The starting design is a 64-residue minibinder that lays three helices against MraZ, a transcriptional regulator from Spiroplasma. All structures and binding outcomes here are computed, and none has been checked by experiment.

Target: MILGQAVTTLDDKKRMNIPSKFRGYFQVNENIVISRGFEGCLVIRSIDEFTKWQNKILQQSEGLKESRILSRQIFANSEVVLIDAKGRIMIPSSLLEISQIKGKVIVIGMSNKLEVWAEEKWKAFDDETKDKLEEVASVMSNKVVVLSQKPEKSFDSETKDKLEEVASLLTEF

Starting design: SSPFDRLAEKLRKVFPQLPLEALRGILALTEEEMAKGGHPPQVRQLLFTIKVVTMQEIKRQENQ

Predicted complex (target, then binder):
């Protein structure tokens, strides 16, 4: 599963490097799919992962008009691109318009995909989401403390201490 | 490095000292929060970071 965050840049030929920390998942000379994501980002998947994702959406579109409309929009804005020998991809102009990527690019590993964000869009969430990030981190920390105290789990004191250490790490954001 | 990468590093040091039942508990709590939806991207990255590190350690212990 793909994890982590990196910064790269779009060059004057509309190419971006796949950051080195993600090159274990995306090989040079590989064809990949780049798609419109939610909230104005782009999404990179391997062809196999894109196919799995398509099949999952089609199964979930059972009787839901909104799911079929969403699937059609995503597939219409998906393109196969090549990772060149230097580990770069050329971003199609239509997807550059959608994402508003111009210079600095934030790349995020998200399980079986990469999310690709214009730096300005990523920063726009910074002040909006600071309180929500702290709130969710605190919720998770409290849930881990509650887990440590569940009598049916029969955790020993050393395990409870380690769970409380995890809870503390979650609030250090 | 990002604060999420730093969190992942710290969790990787502690998680091997937890039993599978504790790790599965953390995973279930994380997936429950993810299932609520509507989270901004940074919150999604936090929850996903916890999920991945937890699943990696569960897999490591199950393969022993």
């Amino acid at each position: 599963m793909i994890l982590g965050q990196a910064v790269t840049t779009l060059d004057d030929k509309k190419r971006m490097n796949i950051p080195s920390k993600f090159r274990g998942y995306f090989q040079v000379n590989e064809n990949i799919v780049i798609s419109r994501g939610f909230e104005g980002c782009l999404v990179i998947r391997s062809i196999d992962e894109f196919t799995k994702w398509q099949n999952k959406i089609l199964q979930q579109s059972e009787g839901l008009k909104e799911s079929r409309i969403l699937s059609r929009q995503i597939f219409a804005n998906s393109e196969v691109v090549l990772i060149d020998a230097k580990g770069r991809i050329m971003i199609p102009s239509s997807l550059l318009e959608i994402s508003q990527i111009k210079g600095k690019v934030i790349v995020i590993g998200m399980s079986n995909k990469l999310e690709v964000w214009a730096e300005e869009k990523w920063k726009a969430f910074d002040d909006e989401t600071k309180d929500k990030l702290e709130e969710v981190a605190s919720v998770m920390s409290n849930k881990v403390v509650v887990l440590s105290q569940k009598p049916e789990k029969s955790f020993d004191s050393e395990t409870k201490d380690k769970l409380e250490e995890v809870a503390s790490l979650l609030t250090e954001f | 490095s990002s604060p999420f990468d730093r969190l992942a590093e710290k969790l990787r040091k502690v998680f091997p000292q937890l039993p599978l039942e504790a790790l599965r508990g953390i995973l279930a709590l994380t997936e429950e929060e993810m299932a609520k939806g509507g989270h901004p991207p940074q919150v999604r990255q936090l929850l996903f970071t916890i999920k991945v590190v937890t699943m990696q350690e569960i897999k490591r212990q199950e393969n022993q």

The binder's first helix follows the target from Lys162 to Phe173, and its second crosses Met140, Lys143 and Phe155. The third lies against Trp122, Leu133 and Val136 and reaches the target's strands and N-terminus.

## Round 1: Position 21

Q: Should we expect aspartate in place of the binder's Glu21 to leave binding intact, or change it?

A: Leave it intact, by prediction. The shorter acid still meets the target's Phe155 but loses the salt bridge to Lys153, apparently at little cost. The starting design remains the running best.

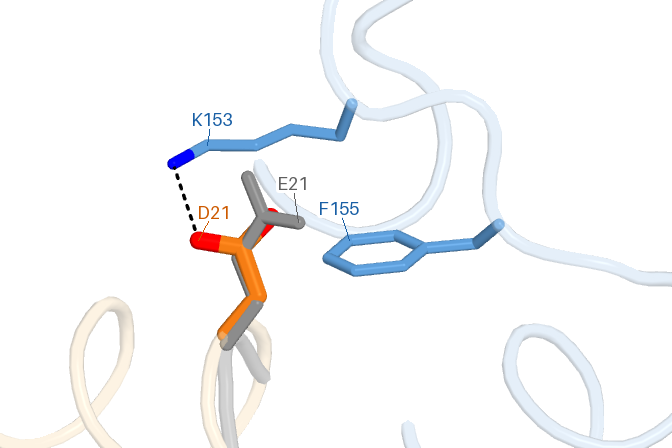
Aspartate (orange) in place of Glu21 (gray), with the target's Lys153 and Phe155 (blue). Here and below, any dashes link polar atoms that lie close in one sampled model; some don't hold up in repeat predictions, and the text doesn't count them.

## Round 2: Position 42

Q: Does histidine in place of the binder's Gln42 give better predicted affinity than the running best has?

A: Yes, better. Glutamine hydrogen-bonds to the target's Thr129 and the backbone of Trp122, and rests against Trp122 and Phe125. Histidine gives up Thr129, keeps the rest, adds a hydrogen bond to Trp122 and touches Asp126. A flat, polar ring plausibly suits this aromatic patch. His42 is carried forward.

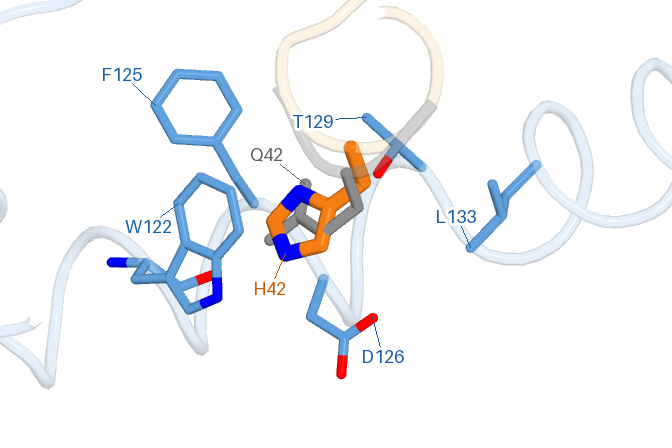
Histidine in place of Gln42, with the target's Trp122, Phe125, Asp126 and Thr129.

## Round 3: Position 45

Q: True or false: arginine in place of the binder's Gln45 would cost some predicted binding.

A: True, binding is lost. Arginine keeps glutamine's hydrogen bond to the target's Gln5 and its contact with Ile108. Nearby, the binder's His42 trades a hydrogen bond to Trp122 for one to Asp126, so the longer side chain may disturb its neighbours. Gln45 stays.

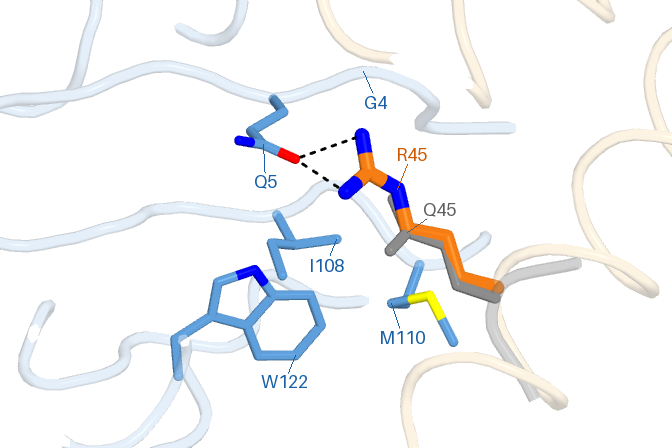
Arginine in place of Gln45, with the target's Gln5, Ile108 and Trp122.

## Round 4: Position 3

Q: Should we expect tyrosine in place of the binder's Pro3 to change binding?

A: Yes, for the worse in the model. Tyrosine keeps proline's contact with the target's Phe173, reaches Glu172 and hydrogen-bonds to the backbone of Leu170. But the binder's Phe4, Leu7 and Leu46 all lose Phe173, suggesting that the bulky ring disrupts a shared hydrophobic cluster. Pro3 stays.

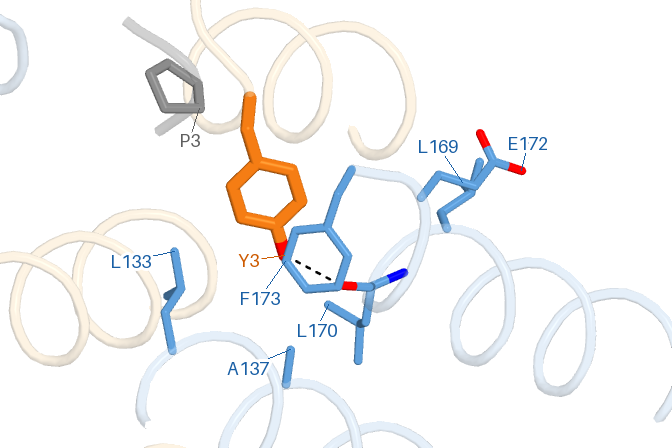
Tyrosine in place of Pro3, with the target's Leu170, Glu172 and Phe173.

## Round 5: Position 47

Q: Does phenylalanine in place of the binder's Leu47 improve predicted affinity?

A: No, it is about equal. Both side chains cover the target's Val136 and Met140, so this greasy surface seems to accept a ring without rewarding it. Leu47 stays.

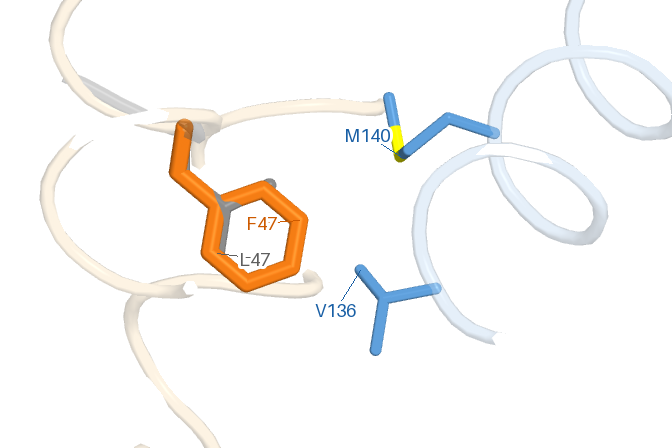
Phenylalanine in place of Leu47, with the target's Val136 and Met140.

## Round 6: Position 53

Q: True or false: tyrosine in place of the binder's Val53 would weaken predicted binding.

A: True, it weakens. Valine only grazes the target's Leu3, whereas tyrosine settles against it. The binder's His42 again swaps a Trp122 hydrogen bond for one to Asp126, but the contacts offer no clear cause for the loss. Val53 stays.

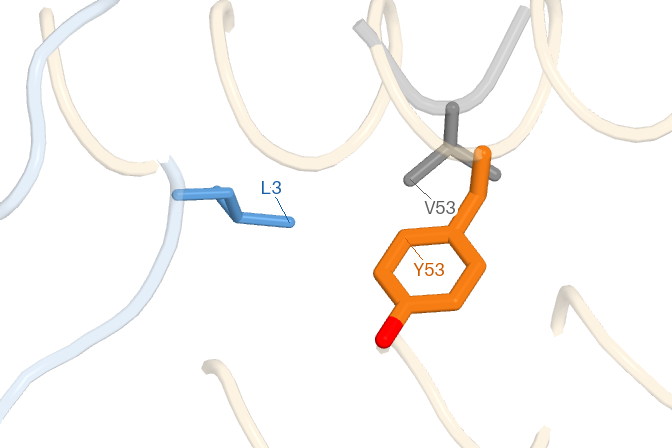
Tyrosine in place of Val53, with the target's Leu3.

## Round 7: Position 21

Q: Should we expect phenylalanine in place of the binder's Glu21 to preserve binding, or alter it?

A: Preserve it, the model says. The ring lies against the target's Lys153 and Phe155, as glutamate does, but cannot form a salt bridge. Charge appears optional here, and Glu21 stays.

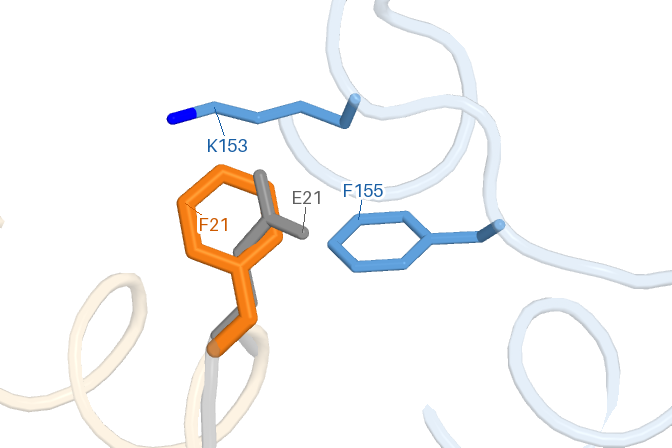
Phenylalanine in place of Glu21, with the target's Lys153 and Phe155.

## Round 8: Position 21

Q: With His42 present, does aspartate in place of the binder's Glu21 raise predicted affinity?

A: No, it is much the same. This time aspartate keeps both the salt bridge to the target's Lys153 and the contact with Phe155. The outcome matches round 1, where the bridge is absent. Glu21 stays.

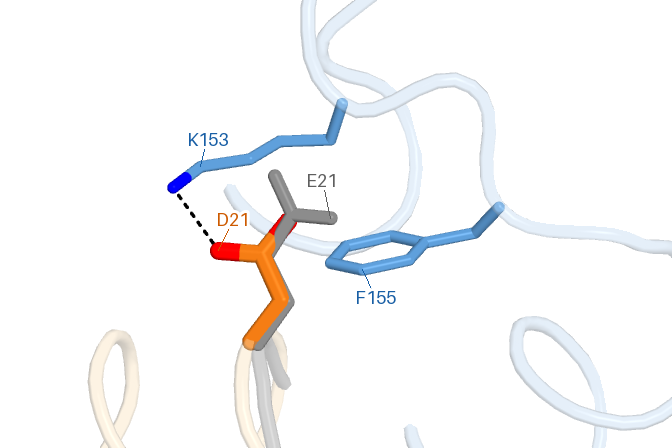
Aspartate in place of Glu21, with the target's Lys153 and Phe155.

## Round 9: Position 21

Q: True or false: serine in place of the binder's Glu21 would sacrifice some predicted binding.

A: False; binding is retained. Little serine loses the target's Lys153 and only brushes Phe155, suggesting that even side-chain bulk matters little here. The running best is unchanged.

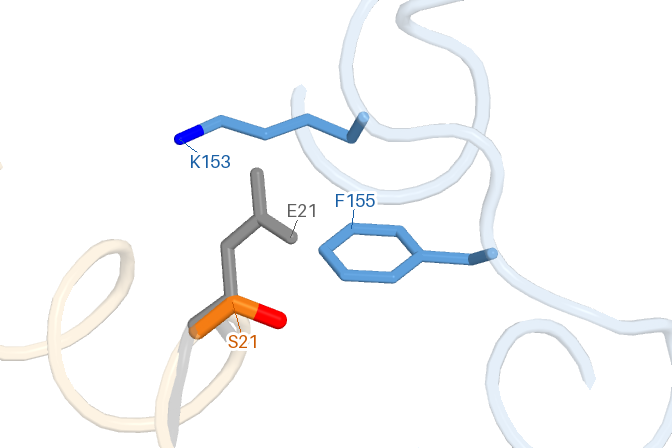
Serine in place of Glu21, with the target's Lys153 and Phe155.

## Round 10: Position 21

Q: Should we expect isoleucine in place of the binder's Glu21 to shift binding?

A: No, predicted binding holds. The branched, nonpolar side chain touches the target's Lys153 without pairing with its charge, and leaves Phe155. That aromatic contact looks dispensable too. Glu21 stays.

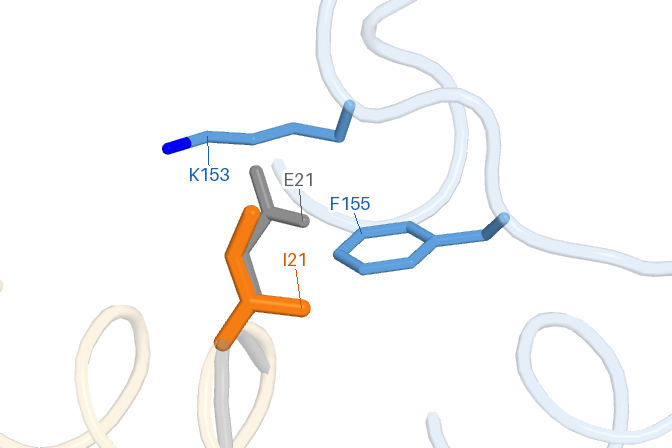
Isoleucine in place of Glu21, with the target's Lys153 and Phe155.

## Round 11: Position 19

Q: Does leucine in place of the binder's Pro19 bring better predicted affinity?

A: No, about equal. Proline, in the loop after the first helix, sits against the target's Thr159, which leucine hardly reaches. The binder's His42 also loses a hydrogen bond to Trp122, so that loss alone need not hurt. Pro19 stays.

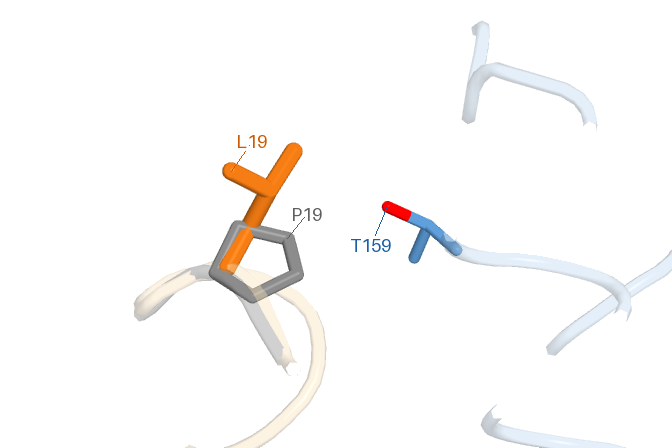
Leucine in place of Pro19, with the target's Thr159.

## Round 12: Position 21

Q: True or false: alanine in place of the binder's Glu21 would reduce predicted binding.

A: False; it holds steady. Like serine, alanine loses the target's Lys153 and merely skims Phe155, so a methyl group seems sufficient. Glu21 stays.

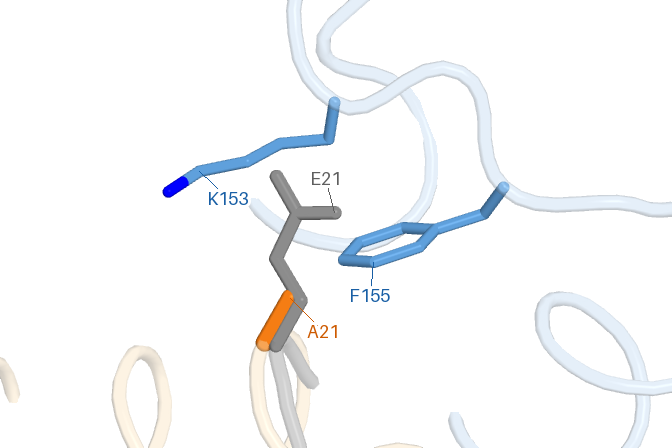
Alanine in place of Glu21, with the target's Lys153 and Phe155.

## Round 13: Position 44

Q: Should we expect tyrosine in place of the binder's Arg44 to leave binding intact, or change it?

A: Change it, for the worse, by prediction. Arginine forms salt bridges with the target's Glu39 and Glu115, while uncharged tyrosine finds no lasting partner. Unlike the pairing at position 21, these bridges appear to matter, probably because the clustered acids need a positive charge. Arg44 stays.

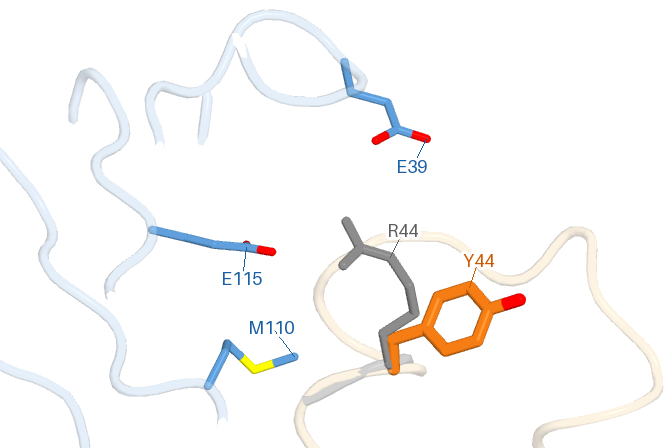
Tyrosine in place of Arg44, with the target's Glu39 and Glu115.

## Round 14: Position 48

Q: Does asparagine in place of the binder's Phe48 give better predicted affinity than the running best has?

A: Yes, better. Phenylalanine spreads across the target's Met1, Leu3, Met110 and Ser111. Asparagine keeps only Met110 but hydrogen-bonds to the backbone of Gly109, while the binder's Thr49 comes against Leu3. A compact amide may suit this strand by satisfying its backbone and allowing a closer fit. Asn48 is carried forward alongside His42.

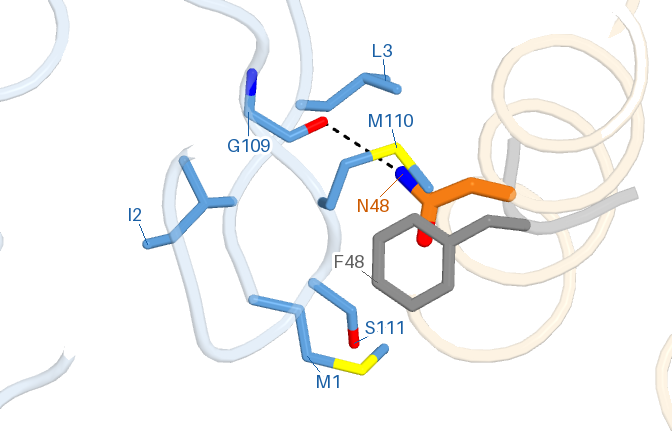
Asparagine in place of Phe48, with the target's Met1, Leu3, Gly109, Met110 and Ser111.

## Round 15: Position 29

Q: True or false: alanine in place of the binder's Leu29 would cost some predicted binding.

A: False; binding is retained. Alanine keeps leucine's contact with the target's Lys143 but cannot reach Leu147. New contacts from the binder's third helix to Val136 and Met140 may compensate. Leu29 stays.

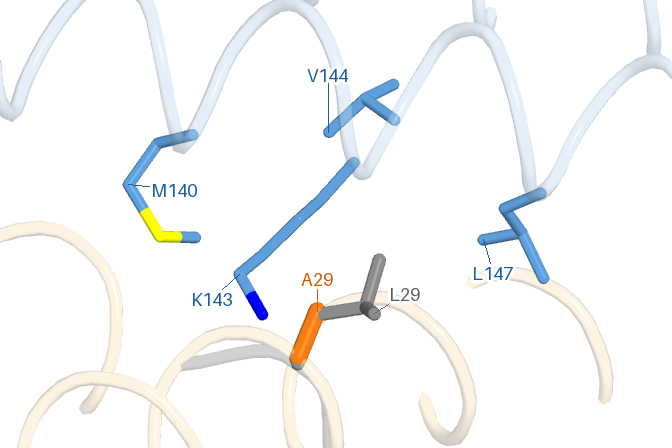
Alanine in place of Leu29, with the target's Met140, Lys143 and Leu147.

## Round 16: Position 45

Q: Should we expect glutamate in place of the binder's Gln45 to alter binding?

A: No, the prediction is about level. Similar in shape to glutamine, glutamate still hydrogen-bonds to the target's Gln5 and touches Ile108, though it loses contact with Trp122. The added charge seems tolerated. Gln45 stays.

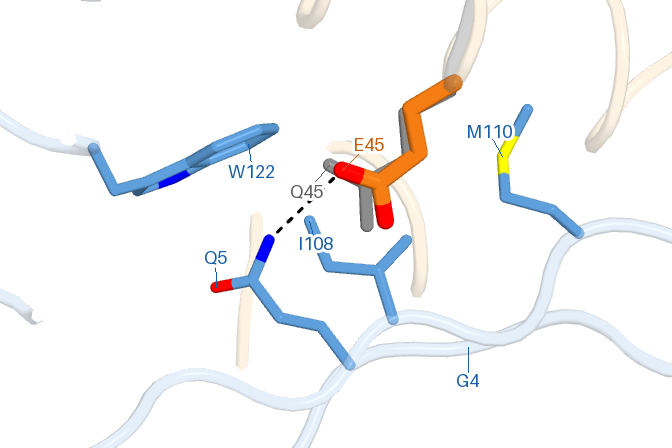
Glutamate in place of Gln45, with the target's Gln5, Ile108 and Trp122.

## Round 17: Position 45

Q: With Asn48 present, does arginine in place of the binder's Gln45 improve predicted affinity?

A: No, it is about equal. Arginine keeps glutamine's partners, the target's Gln5, Ile108 and Trp122, and adds Met110, but the binder's Asn48 loses its hydrogen bond to Gly109. The same replacement hurts in round 3, so removing bulky Phe48 may have made room. Gln45 stays.

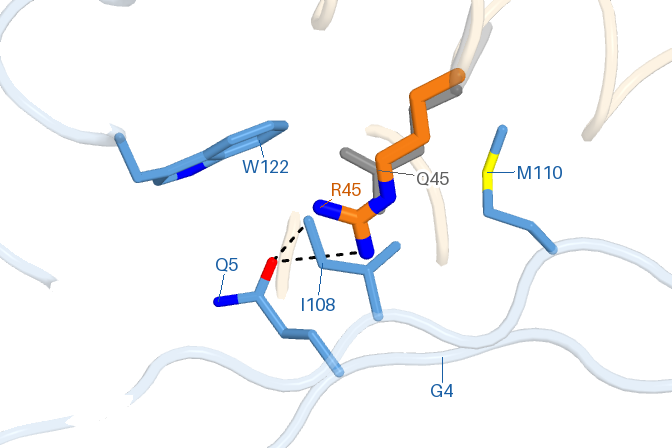
Arginine in place of Gln45, with the target's Gln5, Ile108, Met110 and Trp122.

## The overall best

The best design carries histidine in place of Gln42 and asparagine in place of Phe48. It is predicted to bind far better than the start, with a confidently modelled interface.

Final design: SSPFDRLAEKLRKVFPQLPLEALRGILALTEEEMAKGGHPPHVRQLLNTIKVVTMQEIKRQENQ

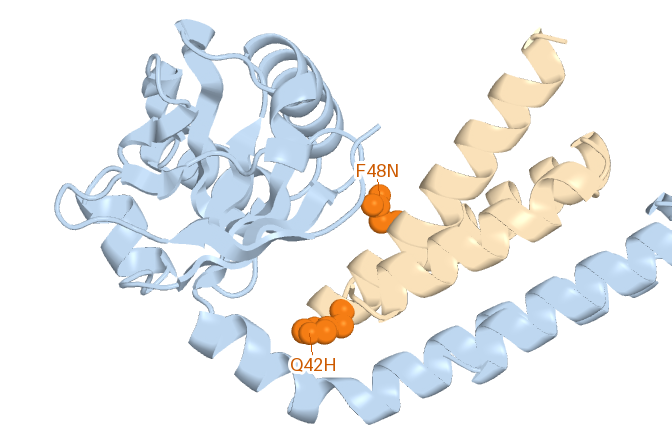
The whole final complex, with the target pale blue, the binder pale orange and the changed side chains as orange spheres.

## What this target wants

The predictions put most weight on the binder's third helix. They favor histidine at 42, against the target's Trp122 and Phe125, although its hydrogen bonds vary and are absent from the final model. They favor a positive arginine at 44, facing Glu39 and Glu115, and a small amide at 48, beside the Gly109 backbone. Position 47 accepts leucine or phenylalanine over Met140. Position 45 hydrogen-bonds to Gln5 in every variant tried, with glutamine a safe choice.

The predictions also favor keeping the binder's Pro3, Phe4, Leu7 and Leu46 gathered around the target's Phe173. Binder position 21 accepts everything tried, while 19 tolerates leucine and 29 alanine. The replacements to avoid, on these computed results, are tyrosine at 3, 44 or 53, and arginine at 45 while Phe48 is present.